# Shaping a nanobody against a YbjN domain protein

The target was a YbjN domain-containing protein from Geobacteraceae. The site lay mostly on its beta strands, where greasy side chains sat among polar ones, with charged and aromatic residues in the adjoining loops. The binder was a nanobody of 120 residues.

Target sequence: MAQNALAFEEYLKSQEISLEKNTHEDNTMYVIRDNLEEVGPVSLMALFNDSDRYVTLICYKYFAFPAEKKPAVLEMINTLNAEYTMVKYVETGNALSIQIVVPFHDNFSSEVIVDMVALIFRAMKEEHPRLLKVVQ

Starting nanobody: QVQLVESGGGLVQAGGSLRLSCAASGSDFSIVFVGWYRQAPGKQREVVATSLLPNNKKYADSVKGRFTISRDNDKNTVDLQMNNLKPEDTADYYCRALLLFDDGTLEDYWGQGTQVTVSS

In silico complex, binder last:
């Protein structure tokens, strides 16, 4: 298991937070579930790879849209990506993911990860009405 | 119930190519992780290629430059293109997938395998 994943677990235990954990090869994945107002249930994956140089925070394919709306959706996510410094919206298979990749060298911080999770959830809530208007 | 079904194995001469496919039956899920693994007779199973989300692909050193993993989101399949095959690539090949269901659960599945034989 990567050292940063262990540090994250220890931090969350100190905060009395438990997470679902999955390990695939040397990658460790944590799932953070929430029910966001207006958006509904979401699952955020925190992916720790064996290099210990990045953490990927992603809600994978959380917003589906009809194929005929793809051009308008692509324009909207380009706008959203220009408005956010840390957050990236990505289209895959007529659905959107929202993600942040957090790089570390030898200065891993669990608090930074938690702050970025909060940022993703806030962006999902705030931008949901704009996304709905595009696909309606 | 989801099933992973591999196809595309067979007999091929050294230097040839094969394309393996792994099809996940069902709906209401997304493929988060997929890996191709192989097991030669008398050896332990080893990882060949993995894709964690579409953009994070990794390959075993022994297959880099010869094998390519790819996803087809429309068909819900994951392929392994194997070029310039060598006798040492002879093995049973398995796919493994971690699926994210619409209710947020994650489940790990293995296929039953497909045999690849590379003759010299």
């Amino acid at each position: 298991m990567a050292q940063n994943a262990l540090a994250f677990e220890e931090y969350l235990k100190s905060q009395e937070i438990s997470l679902e954990k999955n390990t695939h090869e040397d990658n460790t994945m944590y799932v953070i579930r929430d029910n966001l107002e207006e958006v509904g249930p979401v699952s955020l994956m925190a992916l720790f790879n064996d290099s210990d140089r990045y953490v990927t925070l992603i809600c994978y394919k959380y917003f589906a849209f009809p194929a005929e709306k793809k051009p308008a959706v692509l324009e909207m996510i380009n706008t959203l990506n220009a408005e956010y410094t840390m957050v990236k919206y990505v289209e895959t298979g007529n659905a959107l993911s929202i993600q942040i990749v957090v790089p570390f060298h030898d200065n891993f911080s669990s608090e930074v990860i938690v702050d970025m999770v909060a940022l993703i959830f806030r962006a999902m809530k705030e931008e949901h009405p704009r996304l709905l208007k595009v696909v309606q | 119930q989801v099933q992973l079904v591999e196809s595309g194995g067979g007999l091929v001469q050294a230097g040839g190519s094969l394309r393996l496919s792994c099809a996940a039956s069902g709906s209401d899920f997304s493929i988060v992780f997929v890996g191709w693994y192989r097991q030669a007779p008398g050896k332990q199973r080893e990882v060949v290629a993995t894709s964690l989300l579409p953009n994070n692909k990794k390959y075993a050193d022994s297959v880099k430059g010869r094998f390519t993993i790819s996803r087809d989101n429309d068909k819900n399949t994951v392929d392994l293109q194997m070029n310039n095959l060598k006798p040492e690539d002879t093995a049973d090949y398995y796919c493994r997938a971690l699926l994210l269901f619409d209710d947020g659960t994650l489940e790990d599945y293995w296929g039953q395998g497909t045999q690849v034989t590379v003759s010299s």

Every structure here, and every gain, loss or tie in binding, was computed rather than measured. Positions are numbered sequentially along each chain, with no antibody numbering scheme.

At the start, the nanobody's CDR1 loop lay against target H24, M45 and Y60, while CDR2 covered target N27, L47, I58 and Y60. CDR3 reached target H24, M29, V31 and R33, and both it and the framework met target E25. Each new design was built on the best so far, the working design, and compared with it.

## The charged rim

The first variant, T to Q at position 105, was predicted to bind the target about as well. The threonine in CDR3 only grazed target R33, and the longer glutamine did the same. Neither polar side chain seemed to contribute much, and T105 stayed.

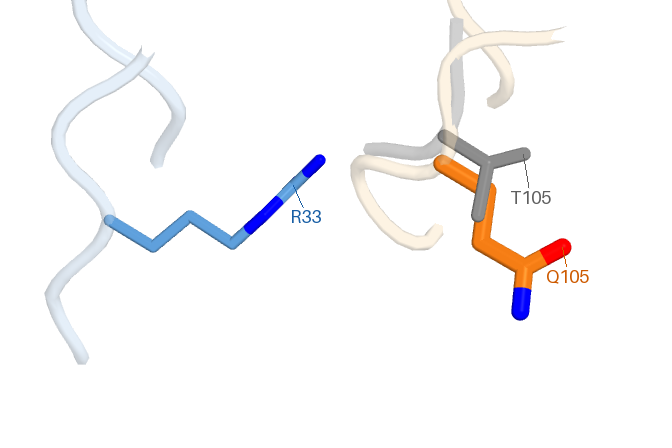
T to Q at binder position 105 beside target R33, with the old side chain gray, the new one orange and target residues blue. These views use one predicted model apiece and draw its polar contacts as dashes; the text follows the consensus of the predictions, so the two can differ.

As far as predicted binding went, T to K at position 50 was detrimental. T50 in CDR2 had brushed target E25, so a salt bridge might have seemed within reach, but the lysine version yielded no reliable model of the complex. Perhaps the long side chain lacked room. The threonine was retained.

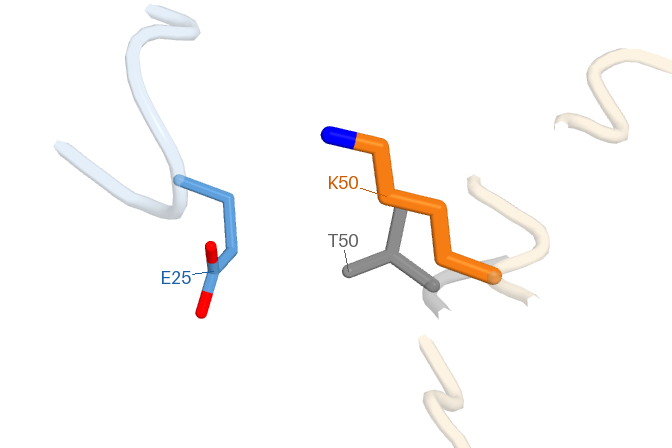
T to K at binder position 50, with target E25.

## CDR2 and the target's strands

With N to R at position 56, the binder was expected to bind the target more readily. The asparagine had no consistent partner, whereas the arginine lightly touched target N27, L47, F48, N49, Y54 and T56. Its reach may have helped, though these contacts were faint and binder L98 lost its packing on target M29. R56 entered the working design.

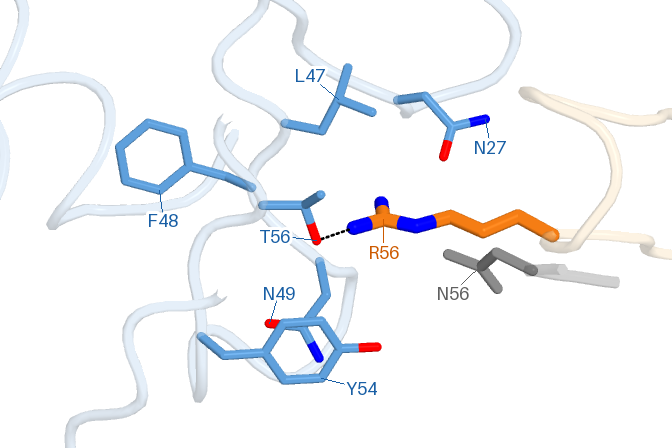
N to R at binder position 56, with target N27, L47, F48, N49, Y54 and T56.

Next came P to K at position 54. It badly hurt predicted binding. The proline had rested against target Y60, and with lysine the binder could not be placed with confidence. Proline restricts the backbone, so the mutation may have loosened CDR2 as well as putting a charge against a largely nonpolar patch. P54 stayed.

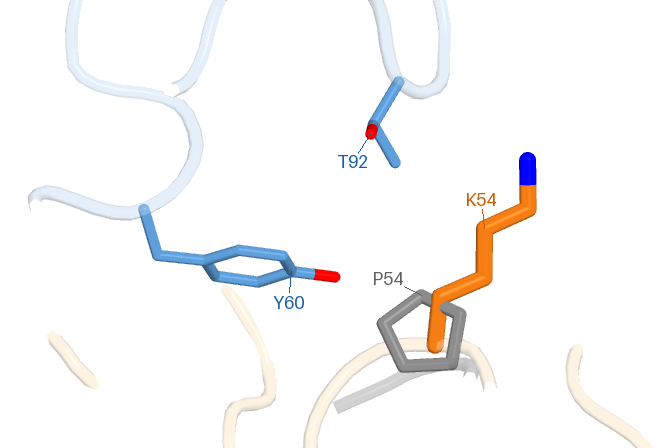
P to K at binder position 54, with target Y60 and T92.

A variant combining D to I at position 28, R to N at position 56 and D to G at position 102 was predicted to bind far worse. Beforehand, binder D28 had no lasting contact, R56 had its light touches, and D102 skimmed target P41. No dependable complex emerged afterward, and the blame could not be assigned to any one mutation. All three were dropped.

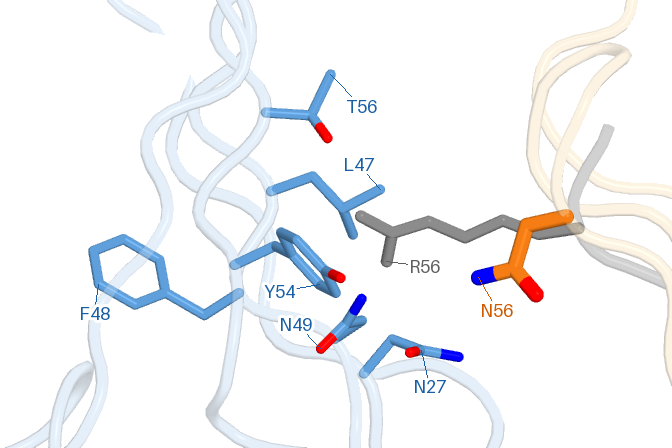
R to N at binder position 56, with target N27, L47, F48, N49, Y54 and T56.

For modelled binding, L to V at position 52 was beneficial. The leucine had pressed against target N27 and L47, while the smaller valine only brushed these and M29. Elsewhere, binder F33 gained packing on target M29, R96 settled against target H24, and R56 formed a hydrogen bond to target N49. Binder V32 lost its contact with target M29, and L53 came away from target L47 and I58. Trimming the side chain may have let the loops seat differently, and V52 was carried forward.

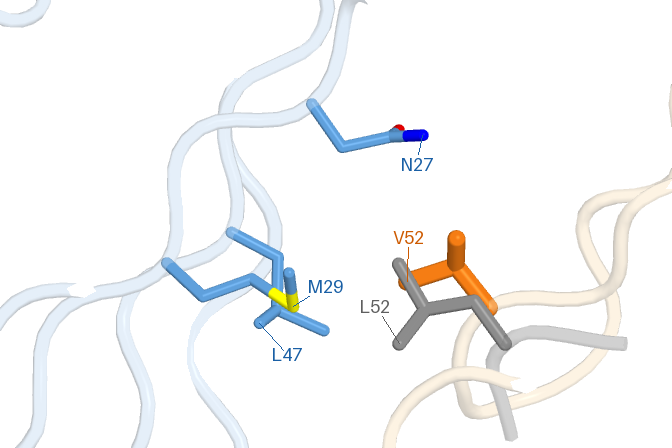
L to V at binder position 52, with target N27, M29 and L47.

## The edges of the interface

After S to N at position 30, the binder was predicted to bind as before. Both small polar side chains lay against target Y60, so this CDR1 position appeared to accept either. The working design kept its serine.

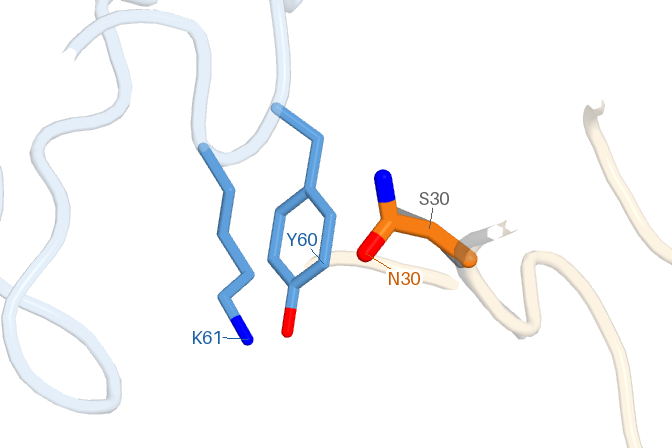
S to N at binder position 30, with target Y60 and K61.

Then came E to K at position 107. It left predicted binding about the same. Neither residue held a contact with the target, which probably explains why reversing the charge mattered so little. E107 remained.

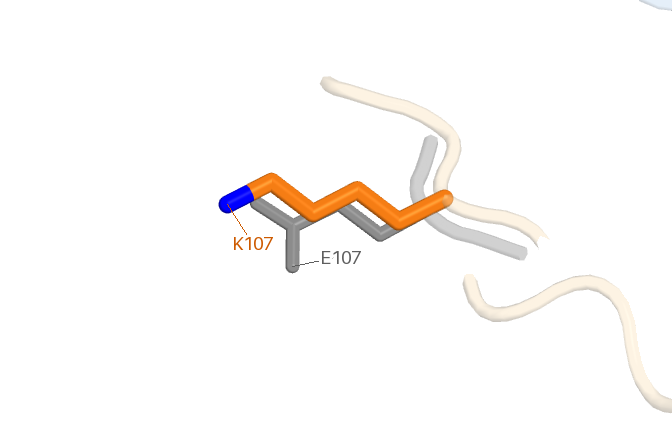
E to K at binder position 107, with no target residue close enough to be drawn.

## CDR2 between target D52 and Y60

The variant with only R to N at position 56 was predicted to bind worse. By now the arginine hydrogen-bonded to target N49, packed against N49 and D52, and formed a salt bridge with D52. The shorter, neutral asparagine merely grazed N49. Binder K58 also traded target D26 for D50 as its salt bridge partner, and binder D102 lost a backbone hydrogen bond to target R33. Length and positive charge seemed to suit this acidic loop, so R56 stayed.

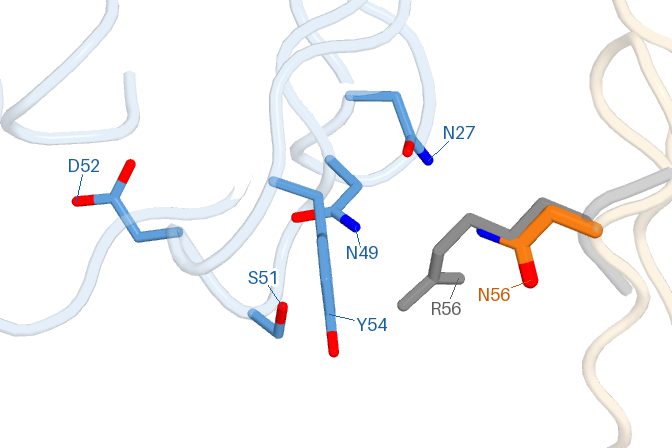
R to N at binder position 56, with target N27, N49, S51, D52 and Y54.

In terms of predicted binding, L to T at position 53 was strongly detrimental. The leucine had packed against target Y60, but threonine made only glancing contact with Y60 and L47. Binder L100 lost its packing on target V31 and M45, and R56 its hydrogen bond to target N49. New contacts from binder V32, G104 and L106 evidently did not compensate. Threonine may have been too short to cover the tyrosine ring, and it was discarded.

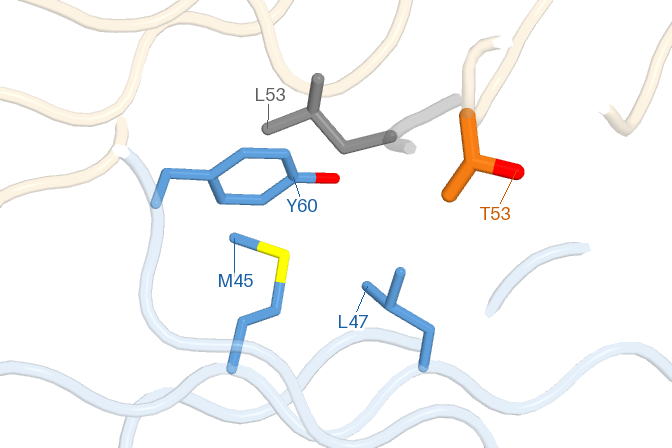
L to T at binder position 53, with target M45, L47 and Y60.

With L to I at position 53, P to T at position 54 and D to N at position 102, the binder was expected to bind far less readily. Previously, L53 had leaned on target Y60, P54 had skimmed target T56, I58 and Q99, and D102 had made a backbone hydrogen bond to target R33. The new design gave no trustworthy complex. Branching near the backbone at 53 or losing the proline could each have mattered, but the effects were inseparable. None was kept.

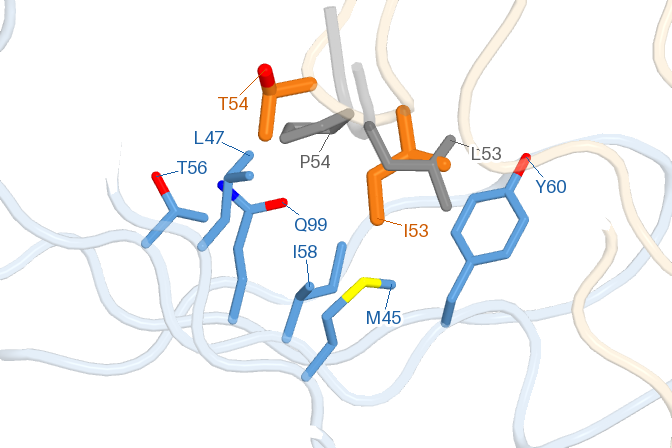
L to I at binder position 53 and P to T at 54, with target M45, L47, T56, I58, Y60 and Q99.

Another design combined S to N at position 30, L to Q at position 53 and K to A at position 57. Together they helped predicted binding. N30 lay against target Y60 as serine had, and position 57 had no stable contact either way. Q53 preserved leucine's packing on Y60 and added a backbone hydrogen bond with it.

Binder V32 also reached target Y60, and V52 packed against target M29 and L47. Meanwhile, binder F33 left target E25, and R56 lost its hold on target N49. The glutamine was a plausible contributor, since N30 alone had been neutral, but it was never tested separately. All three joined the working design.

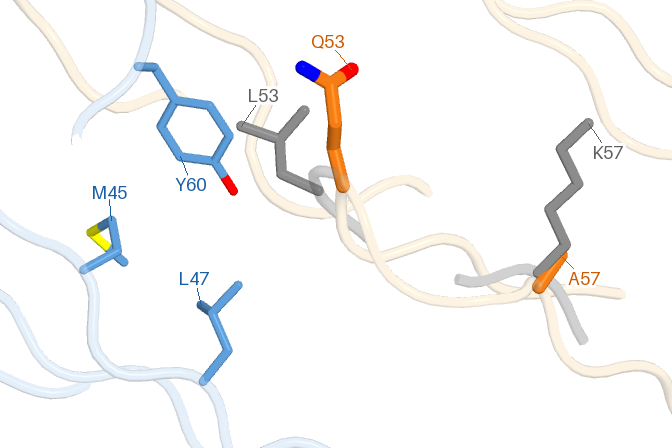
L to Q at binder position 53 and K to A at 57, with target M45, L47 and Y60.

## The methionine patches

The variant with L to G at position 100 was predicted to bind far worse. This CDR3 leucine had covered target V31, S43 and M45, and with glycine the model found no convincing placement. Removing the side chain probably exposed a mostly hydrophobic patch and made the loop floppier. L100 stayed.

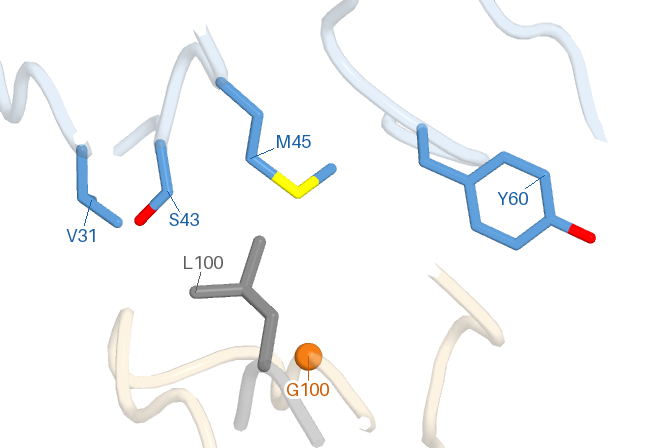
L to G at binder position 100, with target V31, S43, M45 and Y60.

As far as computed binding went, F to Y at position 33 was beneficial. Both rings packed against target H24 and M29, and no new hydrogen bond appeared for the hydroxyl. Farther away, framework N73 met target T92, while binder L106 left target N22. These contacts did not clearly explain the gain. Y33 was carried forward.

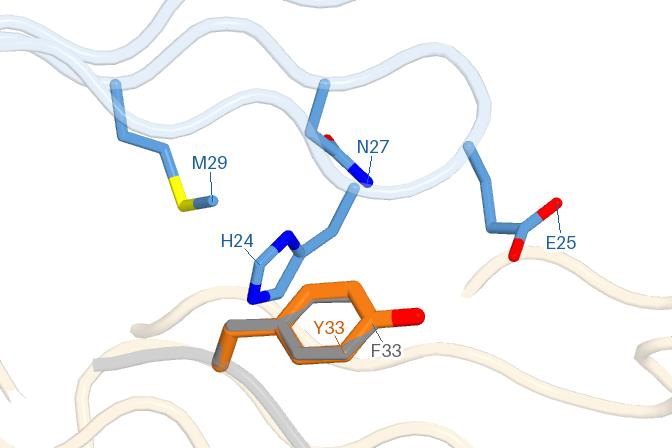
F to Y at binder position 33, with target H24, E25, N27 and M29.

## Beside target Y54 and T56

After N to S at position 55, the binder was expected to bind much less readily. The asparagine had packed against target Y54 and hydrogen-bonded to target T56, whereas serine only brushed target D52 and Y54. Binder Y33 and V52 both lost target M29, and V52 also lost target N27, although binder K58, R96 and L98 gained contacts. Serine was probably too short to do the amide's job, and N55 stayed.

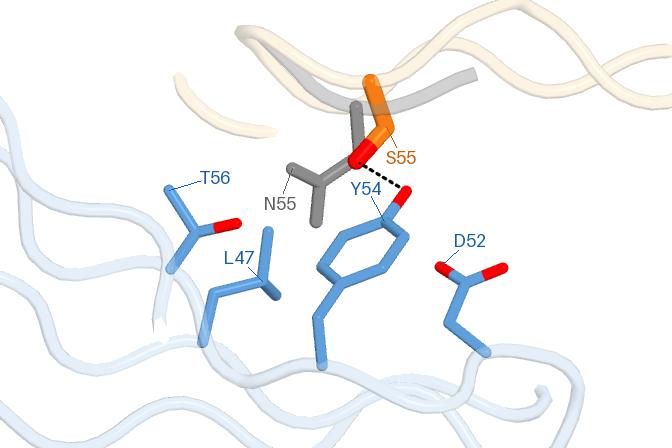
N to S at binder position 55, with target L47, D52, Y54 and T56.

## What this target wants

The best design carried N30, Y33, V52, Q53, R56 and A57. It was predicted to bind far better than the starting nanobody, with a confidently modelled interface.

Final nanobody: QVQLVESGGGLVQAGGSLRLSCAASGSDFNIVYVGWYRQAPGKQREVVATSVQPNRAKYADSVKGRFTISRDNDKNTVDLQMNNLKPEDTADYYCRALLLFDDGTLEDYWGQGTQVTVSS

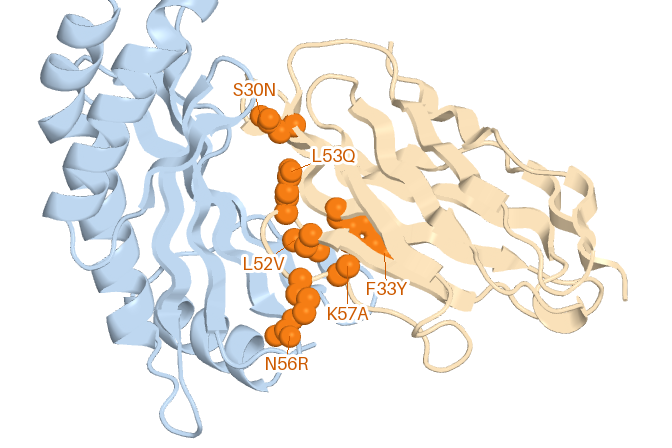
The whole final complex, with the target pale blue, the binder pale orange and side chains that differ from the start as orange spheres.

The predictions favored nonpolar cover over the target's strands: leucine at binder position 100 against target S43 and M45, compact valine at 52 against target N27, M29 and L47, and an aromatic ring at 33, preferably tyrosine, against target H24 and M29. Binder V32, L98 and L106 extended that cover, while Y37, G104 and D108 supplied hydrogen bonds to target E25, R33 and H24, respectively, though none of these was varied.

In CDR2, the models favored a side chain at 53 long enough to lie against target Y60, such as leucine or glutamine, followed by proline at 54 and asparagine at 55 to meet target Y54 and T56. Arginine was preferred to asparagine at 56, although it had no firm contact in the final model, where binder K58 paired with target D52.

The predictions argued against lysine at 50 or 54, and against shrinking 53 to threonine, 55 to serine or 100 to glycine. Positions 30, 105 and 107 tolerated the substitutions tried, with little predicted gain from changing any of them alone.